# Fitting a Helical Minibinder to Psb27

A tyrosine on Psb27, a photosystem II lipoprotein from Synechocystis, lies against two isoleucines and an aspartate of a 64-residue minibinder. From there, the binder's two helices extend across a largely helical surface dotted with lysines and arginines.

Target sequence: CDSGTGLTGNYSQDTLTVIATLREAIDLPQDAPNRQEVQDTARGQINDYISRYRRKGDAGGLKSFTTMQTALNSLAGYYTSYGARPIPEKLKKRLQLEFTQAERSIERGV

Starting binder: SPEERRIVRAFLERHRRQADFAREVRRDGAAGADPDDTRILLDIIADAMRREFDWLVDRLREAQ

Backbone model:
Amino acid sequence: CDSGTGLTGNYSQDTLTVIATLREAIDLPQDAPNRQEVQDTARGQINDYISRYRRKGDAGGLKSFTTMQTALNSLAGYYTSYGARPIPEKLKKRLQLEFTQAERSIERGV
Amino acid sequence: SPEERRIVRAFLERHRRQADFAREVRRDGAAGADPDDTRILLDIIADAMRREFDWLVDRLREAQ
Repeated sequence: CDSGTGLTGNYSQDTLTVIATLREAIDLPQDAPNRQEVQDTARGQINDYISRYRRKGDAGGLKSFTTMQTALNSLAGYYTSYGARPIPEKLKKRLQLEFTQAERSIERGV
Repeated sequence: SPEERRIVRAFLERHRRQADFAREVRRDGAAGADPDDTRILLDIIADAMRREFDWLVDRLREAQ
């Protein structure tokens, strides 16, 4: 399908959009009524983001993409097998650090 | 080729980050962290490494 998940094709903009969505998703309380919807949106954005940027990110040697893919692969594993459980705090802290690193890399153009 | 070297370099860096995280998780488990959380985290990391390896294989095939 050629419908997007809110991503525009602008690398910096899309990276920041995905980070914002995922920060919200990992901070949701376990009993949030929209938790499944937020997680489904996040999964779609993860898949679309990786599909769009896998070639550009690795060919250009972008530090921001390396950081994002580490974070996104870990989060995808959580959603695949353990998404009904509370996110482990150690994973959440790691993801937040990686998202901050990716944001800084974007600001520096790397 | 230069492209293949960049692909492998990116993979190795992500692999290193995941391996470092796995070591941290195992160290916390040895220090008394909840064993269920330790298993779940290691499983999540293993899945992430499998996804990264699958990505590597696809990218190298495309680069040929």

All structures and binding outcomes here are computed predictions, and none comes from an experiment. Every swap is in the binder, and each variant is compared with the parent sequence, the best design up to that point.

## The polar center and the charged edge

The first variant changes arginine 14 to methionine, aspartate 43 to asparagine, aspartate 47 to serine and glutamate 52 to asparagine. Computed binding goes up, and it becomes the parent sequence. Asn52 hydrogen-bonds to target Gln69, which the glutamate only grazed. Met14 keeps the packing against target Thr66 and Gln69, Asn43 keeps the hydrogen bond to target Tyr82, and Ser47 nearly lets go of target Gly77. Neutral side chains may suit this uncharged stretch, but no single swap can take the credit.

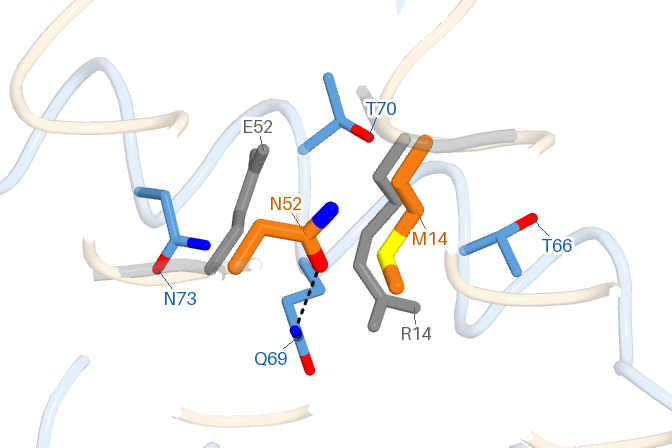
Arginine 14 to methionine and glutamate 52 to asparagine, with old side chains gray, new ones orange, and target Thr66, Gln69, Thr70 and Asn73 blue. In every panel, a dashed line is a polar contact in that particular model; the text goes by what most predictions agree on, which may be fewer bonds.

Swapping glutamate 3 to arginine, early in helix 1, is predicted to be advantageous and is carried forward. The glutamate sat near the like charge of target Asp58, whereas the arginine forms a salt bridge with it. Relief of that repulsion plausibly contributes to the gain.

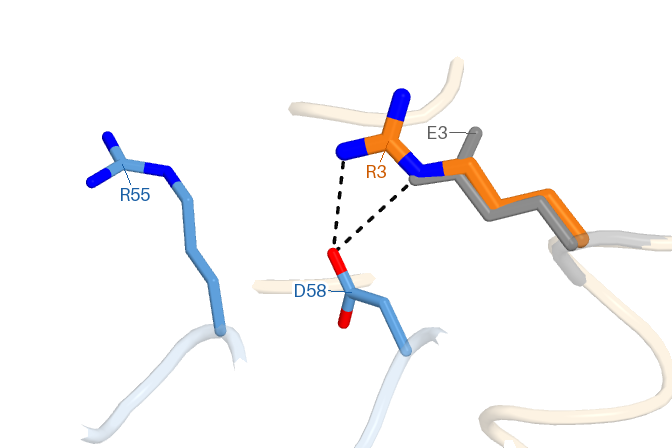
Glutamate 3 to arginine, beside target Arg55 and Asp58.

With asparagine 52 to tyrosine and arginine 59 to aspartate, the design is expected to be a weaker binder and is set aside. Tyr52 rests on target Thr70 and Asn73, giving up the parent's hydrogen bonds to Gln69 and Asn73. Asp59 pairs with target Arg54, but target Asp58 loses its salt bridges to binder positions 3 and 59. Either set of losses could be responsible.

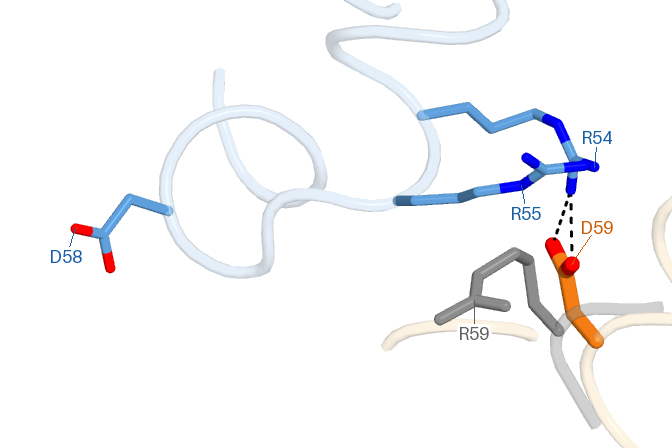
Arginine 59 to aspartate, beside target Arg54, Arg55 and Asp58.

Changing glutamate 13 to aspartate and glutamate 24 to aspartate leaves computed binding about level, so the parent sequence stays. The shorter helix 1 acids still reach target Lys63 and Lys90, respectively, which may explain the tolerance.

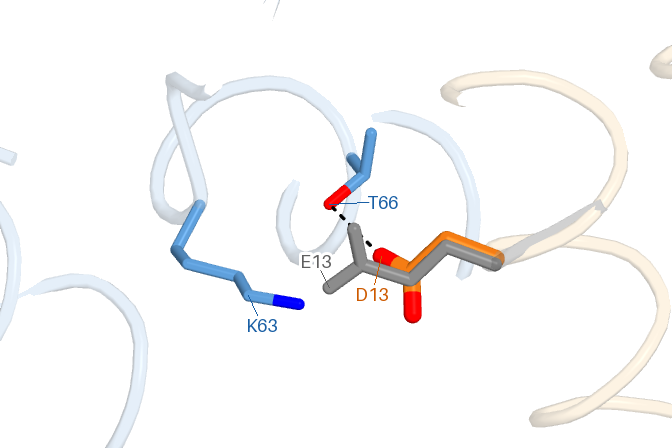
Glutamate 13 to aspartate, beside target Lys63 and Thr66.

## The tyrosine patch and the neighboring loop

The next variant combines arginine 3 to glutamate, histidine 15 to phenylalanine, aspartate 37 to glutamate and asparagine 43 to histidine. By the model, it is less likely to bind, and it is dropped. His43 preserves the contacts with target Tyr82, Glu37 reaches Pro88 in a target loop, and position 15 makes no lasting contact. Renewed repulsion between Glu3 and target Asp58 is a reasonable suspect.

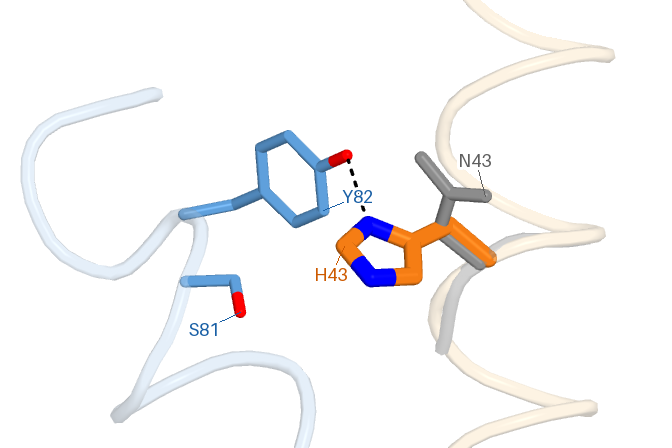
Asparagine 43 to histidine, beside target Ser81 and Tyr82.

Together, arginine 3 to glutamate, methionine 14 to arginine, alanine 30 to arginine and aspartate 37 to glutamate are predicted to be damaging and are not kept. Arg14 lies against target Thr66 and Gln69 as methionine did, Arg30 stays clear of the target, and Glu37 again meets target Pro88. The cost may arise at target Asp58, which loses contacts with binder positions 3, 6 and 7, although it gains a hydrogen bond from binder Trp55.

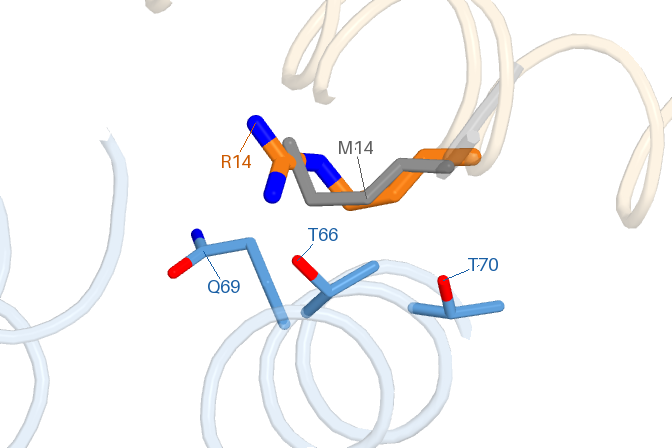
Methionine 14 to arginine, beside target Thr66, Gln69 and Thr70.

Pairing aspartate 37 to glutamate with arginine 39 to glutamate makes little difference to predicted binding, and the parent sequence stands. Position 39 loses only a glancing touch on target Tyr82, and the added reach of Glu37 to target Pro88 appears to be worth little.

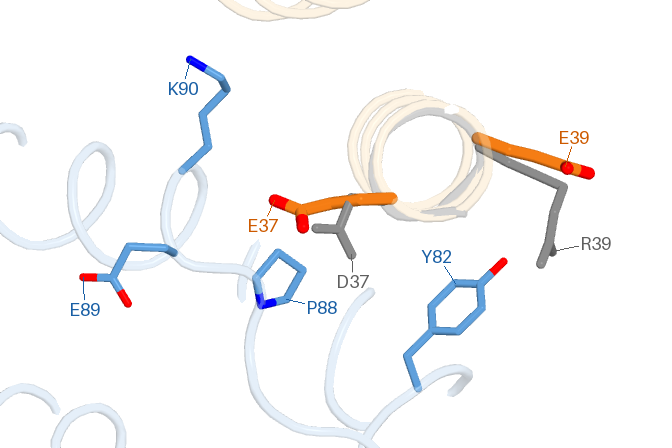
Aspartate 37 to glutamate and arginine 39 to glutamate, beside target Tyr82, Pro88, Glu89 and Lys90.

## The arginine pair and the threonine face

Swapping binder aspartate 58 to tyrosine is predicted to be tolerated, but it is not adopted. A salt bridge to target Arg54 gives way to a hydrogen bond and packing with the same residue, perhaps an even trade, since aromatic rings sit well against arginine. Binder Arg3 also loses its salt bridge, suggesting that this pairing is dispensable.

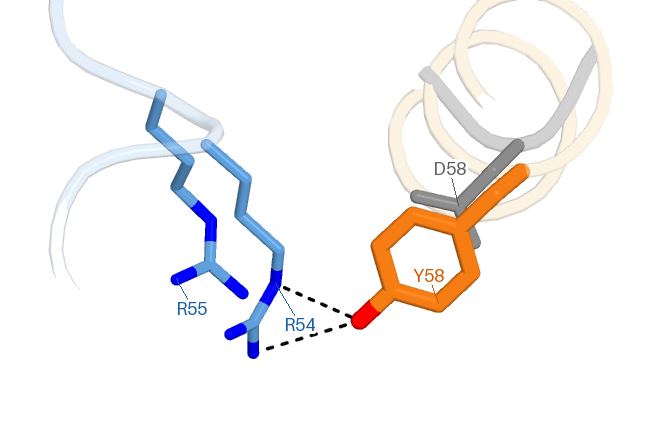
Binder aspartate 58 to tyrosine, beside target Arg54 and Arg55.

A variant carrying arginine 3 to glutamate, glutamate 13 to aspartate, glycine 29 to alanine and alanine 30 to arginine is expected to bind about as well as the parent sequence, which is retained. Glu3 again lies near target Asp58, but now forms a salt bridge with target Arg55 that may offset the repulsion. Asp13 keeps only its hydrogen bond to target Thr66, and positions 29 and 30 remain off the interface.

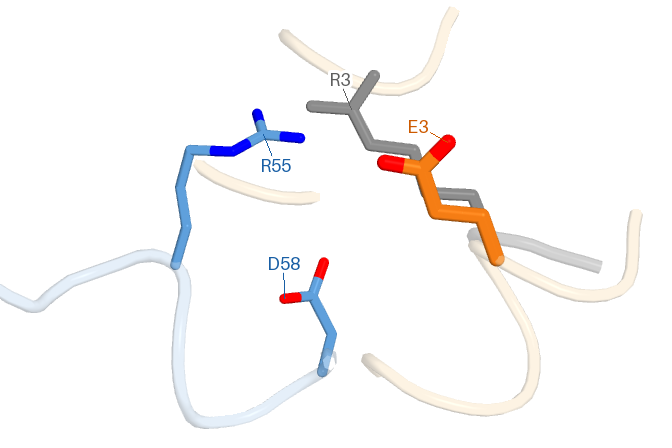
Arginine 3 to glutamate, beside target Arg55 and Asp58.

Another variant changes glutamate 13 to tyrosine, methionine 14 to arginine, isoleucine 40 to methionine and asparagine 43 to tyrosine. Computed binding goes down, and the swaps are discarded. Tyr13 cannot keep the salt bridge to target Lys63, while Arg14 adds contact with target Thr70. Met40 shifts from target Arg85 to Pro88, and Tyr43 hydrogen-bonds to target Ser81 instead of Tyr82. The altered fit around that tyrosine may matter, but the effects cannot be separated.

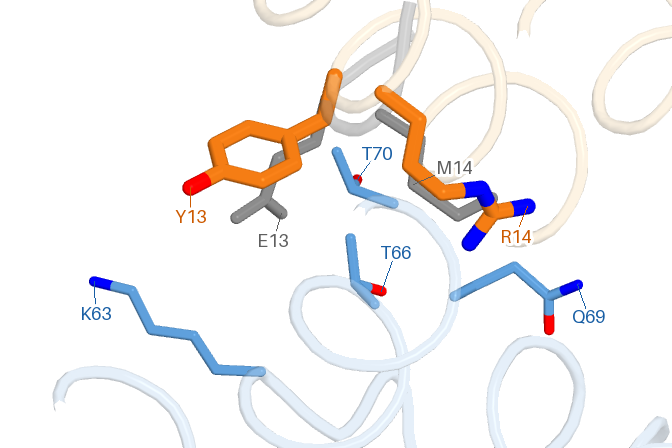
Methionine 14 to arginine and glutamate 13 to tyrosine, beside target Lys63, Thr66, Gln69 and Thr70.

## The leucine patch, the center and the rim

The combination of glutamate 13 to aspartate and leucine 41 to valine is predicted to be neutral, leaving the parent sequence in place. Leucine touched target Pro88, Lys90 and Leu91, but the smaller valine reaches only Pro88. Asp13 loses the bridge to target Lys63. Other nonpolar binder residues may cover the Leu91 patch well enough.

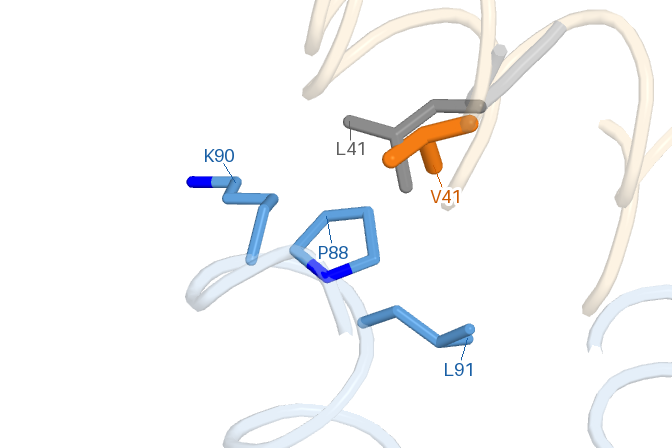
Leucine 41 to valine, beside target Pro88, Lys90 and Leu91.

When glutamate 13 to aspartate comes with asparagine 52 to aspartate, the model rates the variant less likely to bind, and it is set aside. Asp13 again lacks the bridge to target Lys63, and Asp52 hydrogen-bonds to target Asn73 but no longer to Gln69. Since Asp13 is tolerated in other variants, suspicion falls on position 52, where aspartate adds a charge and removes a hydrogen bond donor.

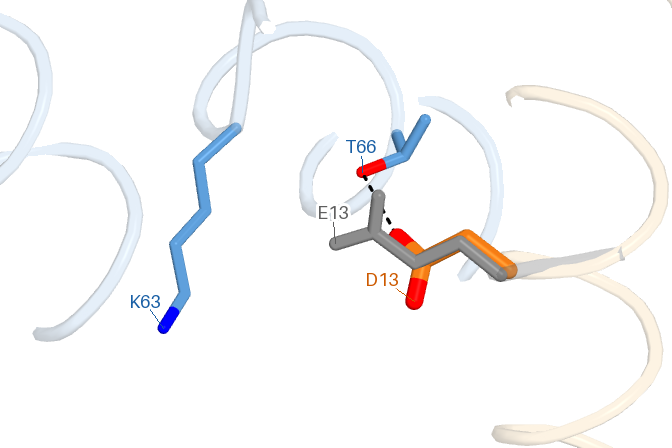
Glutamate 13 to aspartate, with target Lys63 and Thr66.

After aspartate 20 to asparagine and aspartate 36 to glutamate, computed binding is essentially unchanged, and the parent sequence stays. Both sites are peripheral: before and after, position 20 has no stable partner and position 36 only brushes target Arg85.

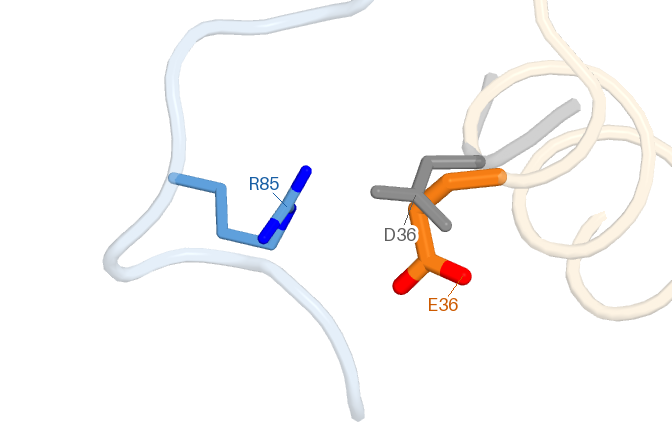
Aspartate 36 to glutamate, beside target Arg85.

Combining aspartate 20 to asparagine with glycine 29 to alanine is expected to give a slightly stronger binder, and both swaps are kept. Asn20 just grazes target Arg94, and Ala29 has no target partner. Elsewhere, binder Glu24 gains a salt bridge to target Arg94, and binder Arg51 a hydrogen bond to target Thr80. Alanine may steady helix 1, but the swapped residues' own contacts do not explain the small gain.

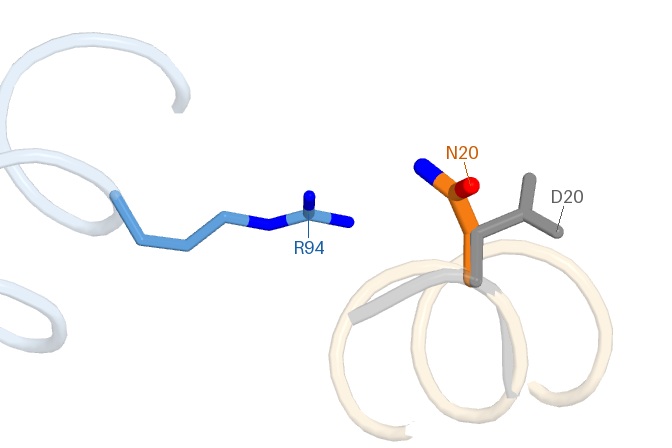
Aspartate 20 to asparagine, beside target Arg94.

## The whole interface

This last variant is the best overall and, by the model, far more likely to bind than the starting design. It carries Arg3, Met14, Asn20, Ala29, Asn43, Ser47 and Asn52.

Final binder: SPRERRIVRAFLEMHRRQANFAREVRRDAAAGADPDDTRILLNIIASAMRRNFDWLVDRLREAQ

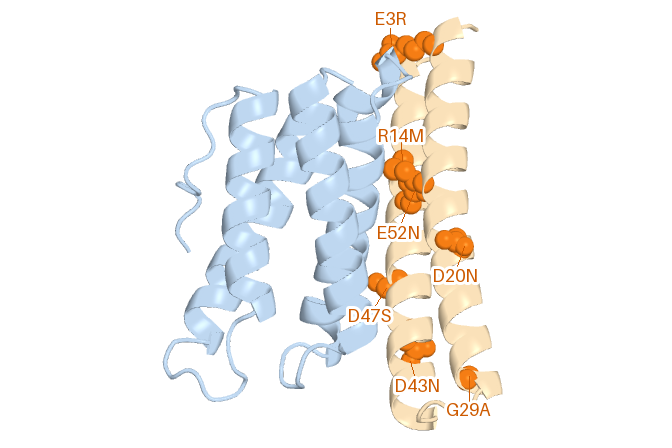
The final complex, with the target pale blue, the binder pale orange, and side chains that differ from the start as orange spheres.

The predictions favor a binder that sets nonpolar Phe21, Ile40, Leu41 and Ile44 around target Tyr82, Pro88 and Leu91, with valine tolerated at 41. Binder acids at 24 and 28 meet target Lys90, binder Arg17 hydrogen-bonds to target Thr67, and binder Trp55 lies against target Phe65. Most of these positions are never varied, so their roles rest on modelled contacts alone.

Along the uncharged stretch from target Thr66 to Tyr82, the predictions favor a neutral set of binder residues: Met14, Asn43, Ser47 and Asn52. At the charged edge, they favor arginine at position 3, facing target Asp58, and accept aspartate or tyrosine at binder position 58. They disfavor an uncompensated acid at position 3. On the weaker evidence of combined swaps, they also argue against tyrosine or aspartate at 52, aspartate at 59, arginine at 14, and aromatic rings at 13 or 43.